# A minibinder against a bacterial polymerase beta nucleotidyltransferase domain-containing protein

Target sequence: MMYQPLLKKLKDNFGDRLKTVVLFGSQARSKAVLNRDNDIFVVVDDLPQDPLKRLKQIRQTILYIPLQINFIAKTPEEVEHNLTPLLLEICVDGICLYGDEYFEHYRQRGLRALKQSGLKRKRVGKEWYWQFDEIPKKNWELTWEGFREFE

Starting binder: MKRPRSYLVKTRARTEKEAVELMKEILRELGSPHWVVIGEKKGRLYFLFNTPLSEETLREKVAEFGLEAEALR

The site centred on the target's Val124–Phe132 and Ile135–Leu142 stretches, with helical Pro85 and Leu88 alongside. The binder paired its second strand with the backbone of target Trp130, laid its first helix over Val124, Glu127 and Tyr129, and brought its first and third strands against Trp140.

All structures and effects described here were predicted by computer, and real binding may differ. Each variant was compared with the reference, the best design up to that point. Swapped residues are the binder's, and the partners they contact are the target's.

1. Met1Asn changed the first residue of the chain, which only grazed His81. Predicted affinity held steady, and the starting design remained the reference. Asparagine made the same marginal contact, suggesting that this position contributed little.

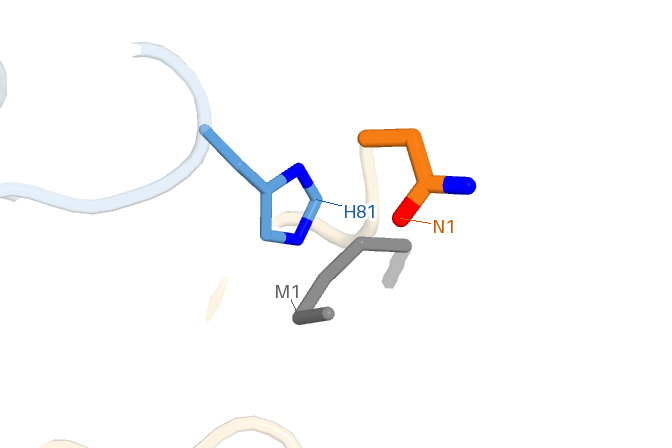
Met1Asn near His81, with the old side chain in gray, the new one in orange and the target in blue. Here and below, any dashes link polar atoms that lie close in one sampled model; a bond that most other predictions lack is treated as absent in the text.

2. Val20Phe enlarged a first-helix residue that rested against Val124, Glu127 and Tyr129. The variant was a poorer predicted binder and was dropped. It could not be placed reliably on the target, perhaps because the ring overfilled a space suited to valine.

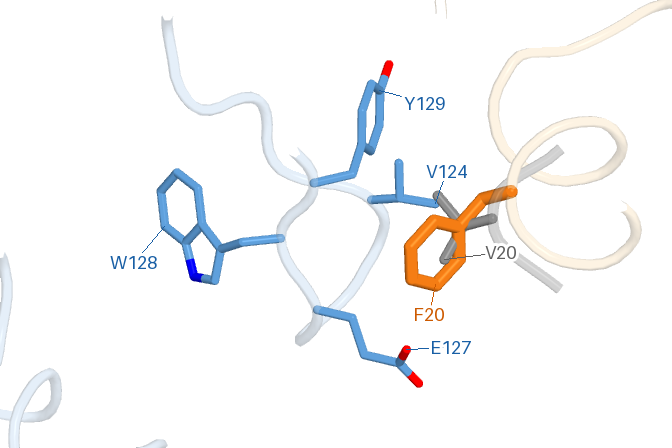
Val20Phe with target Val124, Glu127, Trp128 and Tyr129.

3. Leu8Val + Leu72Ile + Arg73Tyr altered the first strand and the tail. Leu8 touched Ile135, Leu72 lay against Lys137 and Lys138, and the Arg73 backbone hydrogen-bonded to Asn139. The combination scored below the reference and was set aside. With no dependable model of the complex, the loss could not be traced to one swap.

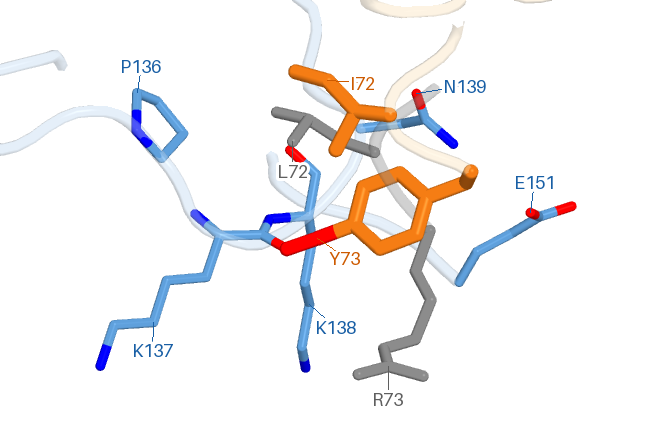
Leu72Ile + Arg73Tyr with target Pro136, Lys137, Lys138, Asn139 and Glu151.

4. Ile38Thr made a second-strand residue polar. The isoleucine had packed against Tyr129 while pairing with the Trp130 backbone. The modelled interaction was about as strong, so isoleucine stayed. Threonine kept the pairing but lost Tyr129, which binder Met23 now touched. The main chain seemed to matter more than the side chain here.

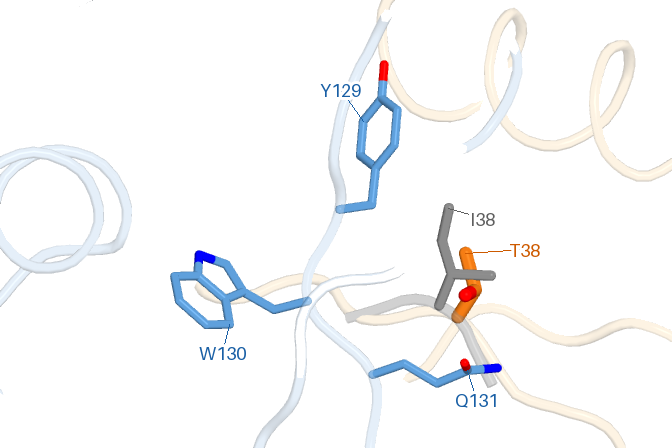
Ile38Thr with target Tyr129, Trp130 and Gln131.

5. Val37Arg introduced a charge at the neighbouring strand position, where valine nestled among Leu119, Trp130, Gln131 and Phe132. Predicted affinity decreased sharply, and the swap was discarded. No reliable binding geometry emerged. A long, charged side chain probably could not fit this largely nonpolar pocket.

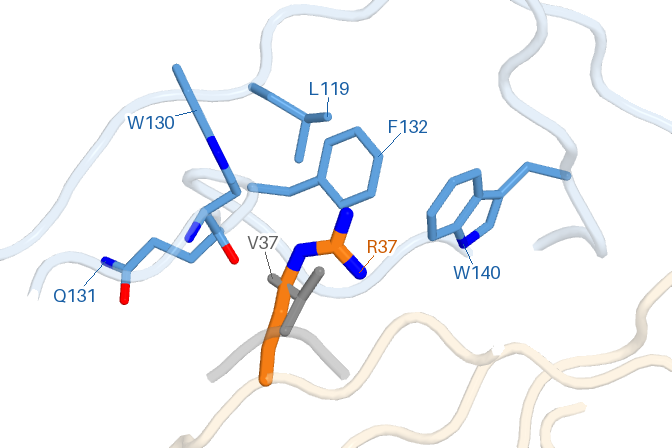
Val37Arg with target Leu119, Trp130, Gln131, Phe132 and Trp140.

6. Ser6Asn + Trp35Tyr changed the first and second strands. Ser6 hydrogen-bonded to Asn139 and Trp140. Trp35 bonded to the Leu83 backbone and touched Thr84, Pro85, Leu88, Leu119, Trp130, Trp140 and Leu142. This better predicted binder became the reference. Asn6 gained a bond to the Lys138 backbone but lost that to the Trp140 backbone. Tyr35 covered less surface, yet bonded to the backbones of both Leu83 and Thr84. Better-placed polar groups at either position may explain the gain.

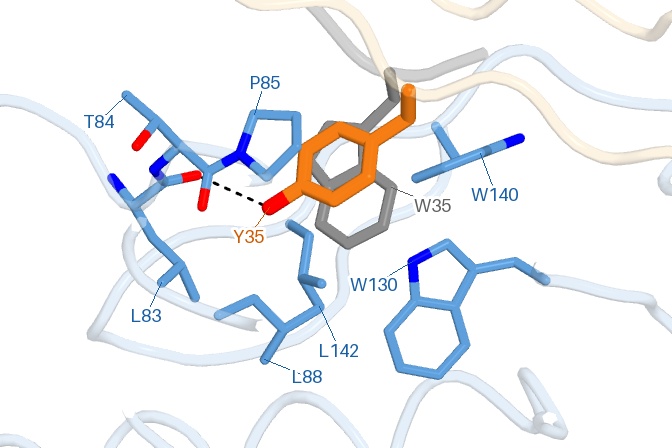
Trp35Tyr with target Leu83, Thr84, Pro85, Leu88, Trp130, Trp140 and Leu142.

7. Glu16Ile removed a first-helix charge. The glutamate had formed a salt bridge with Lys122, hydrogen-bonded to Tyr129 and leaned on Val124 and Tyr129. The modelled interaction got stronger, and the swap was carried forward. Isoleucine kept only the packing on Val124 and Tyr129. Covering this patch with hydrocarbon was apparently worth more than polar bonds that had to compete with water.

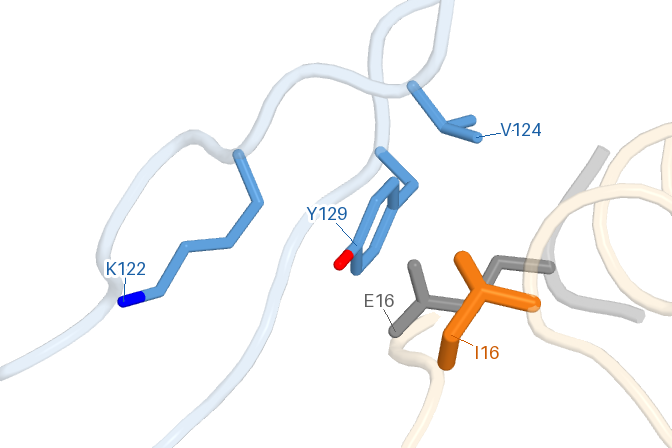
Glu16Ile with target Lys122, Val124 and Tyr129.

8. Asn6Thr + Lys24Phe replaced two polar contacts: first-strand Asn6 bonded to Lys138, Asn139 and Trp140, and helical Lys24 formed a salt bridge with Glu127. Predicted affinity decreased, and neither swap was kept. Thr6 retained only its backbone bond to Asn139, while Phe24 touched Glu127 without balancing its charge. Either loss could have been responsible.

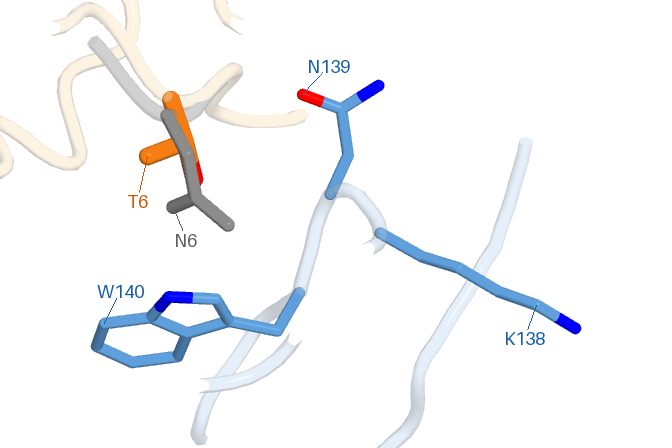
Asn6Thr with target Lys138, Asn139 and Trp140.

9. His34Gly + Ile38Val + Arg73Gln trimmed three side chains. The loop residues His34 and Arg73 just brushed Pro85 and Lys137, respectively. Ile38 touched Tyr129 and made backbone bonds to Trp130 and Gln131. The variant scored above the reference and replaced it. The contacts did not explain why, since the only change at these positions was the loss of the Gln131 bond.

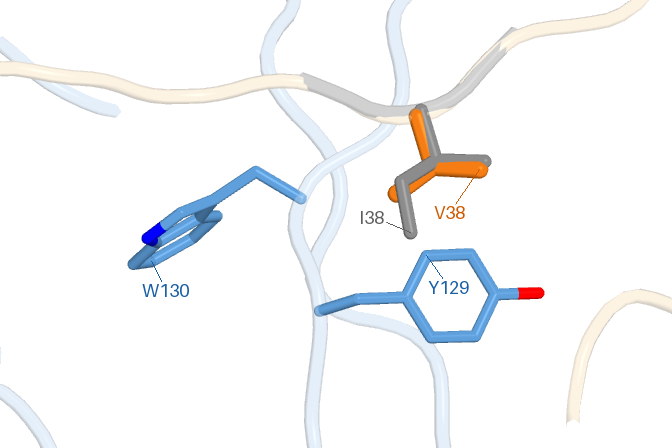
Ile38Val with target Tyr129 and Trp130.

10. Pro4Lys + Arg5Asn altered the entry to the first strand, where Pro4 touched Glu141, and Arg5 lay against Asn139 and bonded to the Glu151 backbone. The result scored level with the reference and was not adopted. Neither new residue held a lasting contact, although binder Asn6 rearranged against Asn139 and Trp140. The original contacts appeared dispensable.

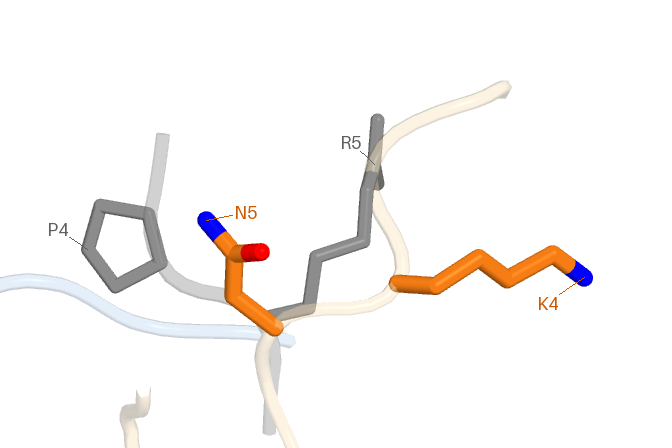
Pro4Lys + Arg5Asn, with the old binder overlaid on the new pose and no target residue near enough to draw.

11. Lys41Val + Asn50Met made two strand positions nonpolar. Lys41 had no stable partner, whereas Asn50 rested on Trp140 and bonded to its backbone. The modelled interaction got much weaker, and the reference stood. Val41 reached Ile135, and Met50 still touched Trp140 but lacked the hydrogen bond. An unsatisfied target backbone group was a plausible cause, though neither swap was tested alone.

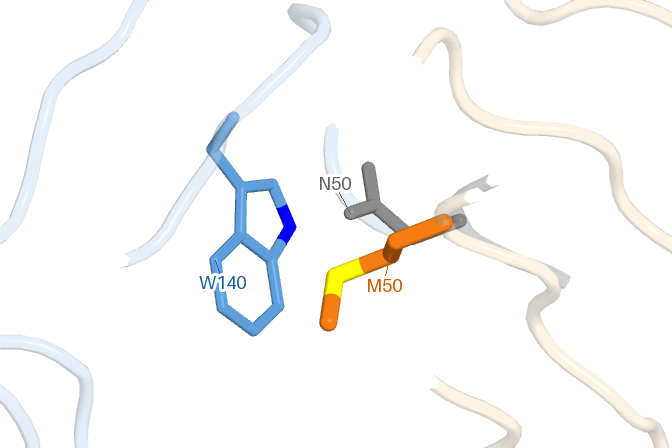
Asn50Met with target Trp140.

12. Tyr35His + Lys41Asn changed the second strand. Tyr35 bonded to the Leu83 and Thr84 backbones and packed against Pro85, Leu88, Trp140 and Leu142, while Lys41 still lacked a partner. The pair gave a poorer predicted binder and was rejected. His35 lost both Leu88 and Leu142, along with the Thr84 bond, and Asn41 made no steady contact. The smaller, more polar ring probably filled the pocket less well, though Asn41 may have contributed.

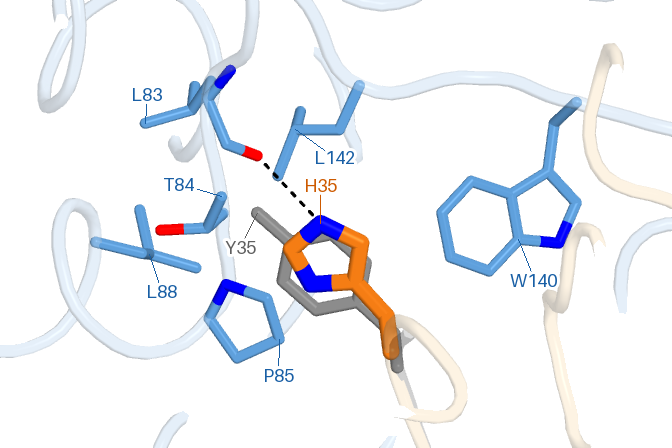
Tyr35His with target Leu83, Thr84, Pro85, Leu88, Trp140 and Leu142.

13. Met1Glu + Arg3Ile + Lys24Met shifted the binder's charge in the negative direction. Met1 skimmed His81, Arg3 paired with Glu141 and touched Phe150, and Lys24 paired with Glu127. The variant scored far below the reference and went no further. Glu1 had no stable contact, Ile3 kept only Phe150, and Met24 hardly reached Glu127. Losing both salt bridges together was a likely cause.

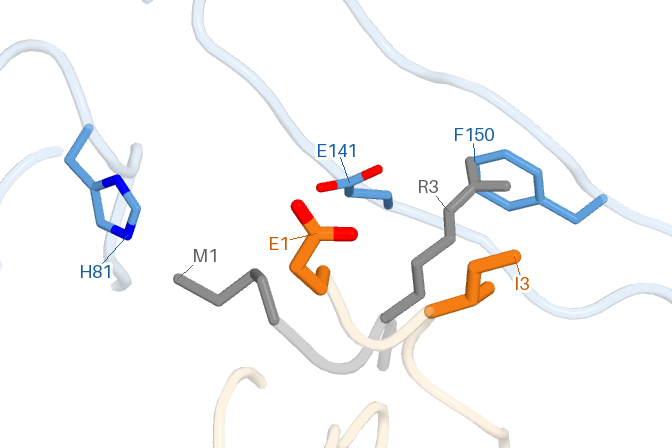
Arg3Ile + Met1Glu with target His81, Glu141 and Phe150.

14. Ile16Phe put a ring at the helical position covering Val124 and Tyr129. Predicted affinity was essentially unchanged, and isoleucine was retained. Phenylalanine touched Tyr129 but not Val124, suggesting that the patch accepted nonpolar side chains of different shapes.

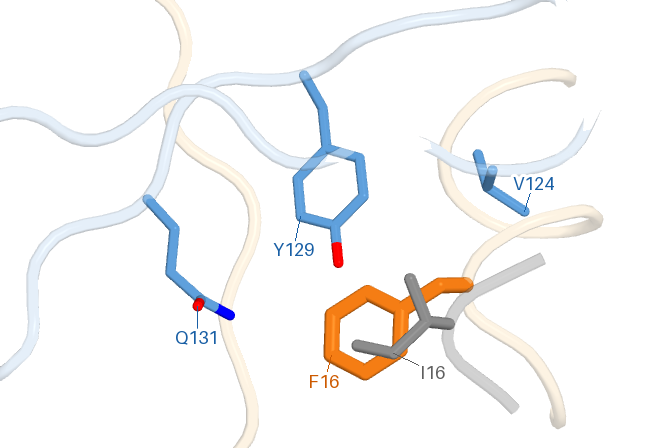
Ile16Phe with target Val124, Tyr129 and Gln131.

15. Val38Ile restored the original strand residue where valine touched Tyr129 and paired with Trp130. The modelled interaction stayed about the same, and valine remained. Isoleucine made the same contacts. The gain in variant 9 therefore probably came from His34Gly, Arg73Gln or both.

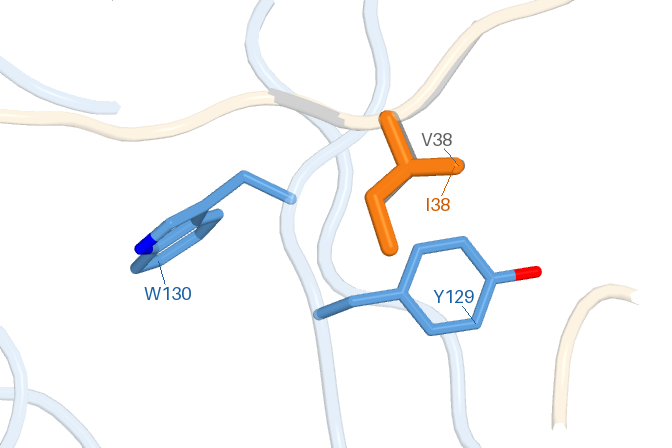
Val38Ile with target Tyr129 and Trp130.

16. Glu21Lys + Val37Ala reversed a helical charge that had no steady partner and shrank the strand residue lying against Trp130, Gln131 and Phe132. Predicted affinity increased, and both swaps were kept. Lys21 likewise found no partner, while Ala37 preserved valine's contacts. Binder Val38 gained a backbone bond to Phe132 and Lys24 one to the Trp128 backbone, although Asn6 lost its bond to Trp140 and Tyr35 its bond to Leu83. Alanine may have let the strands draw closer, but the charge reversal could also have helped.

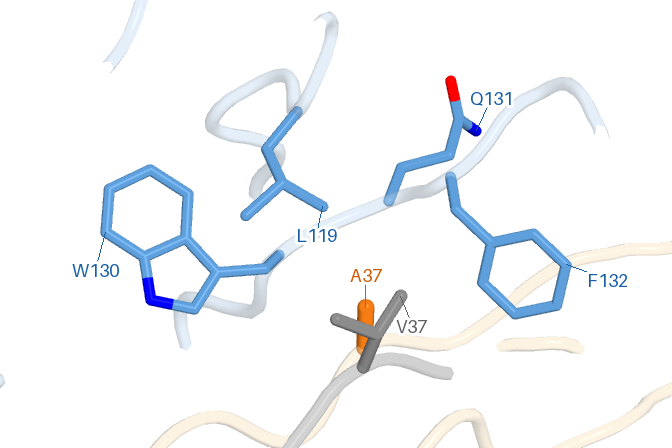
Val37Ala with target Leu119, Trp130, Gln131 and Phe132.

Variant 16 was the best overall, a far better predicted binder than the start, with a confidently modelled interface. It carried Ser6Asn + Glu16Ile + Glu21Lys + His34Gly + Trp35Tyr + Val37Ala + Ile38Val + Arg73Gln.

Final binder: MKRPRNYLVKTRARTIKEAVKLMKEILRELGSPGYVAVGEKKGRLYFLFNTPLSEETLREKVAEFGLEAEALQ

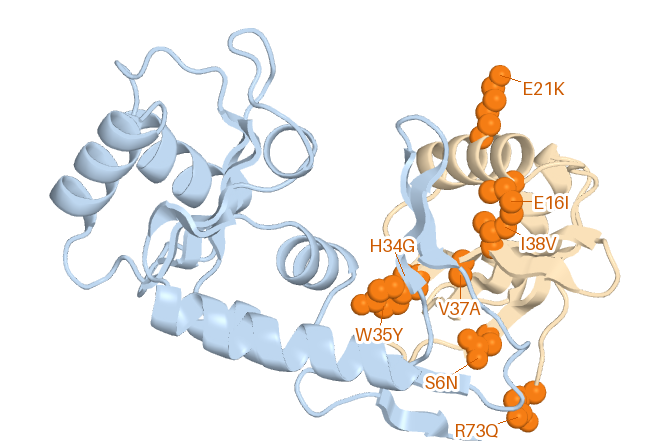
The final complex, with the target in pale blue, the binder in pale orange and the changed side chains as orange spheres.

The predictions favored a binder strand paired with the backbone of target Trp130 and Phe132. It needed a small, nonpolar side chain at binder position 37, while position 38 tolerated valine, isoleucine or threonine. Tyrosine at 35 suited the pocket of target Pro85, Leu88, Trp140 and Leu142. On the helix, isoleucine or phenylalanine at 16 and compact valine at 20 suited the target's Val124–Tyr129 patch.

The favored polar residues, on evidence from combined swaps only, were asparagines at binder positions 6 and 50, bonding to the target's Lys138–Trp140 backbone, and basic residues at 3 and 24, near target Glu141 and Glu127. The predictions argued most directly against arginine at 37 and phenylalanine at 20, and more tentatively against histidine at 35, methionine at 50 and removing both basic residues.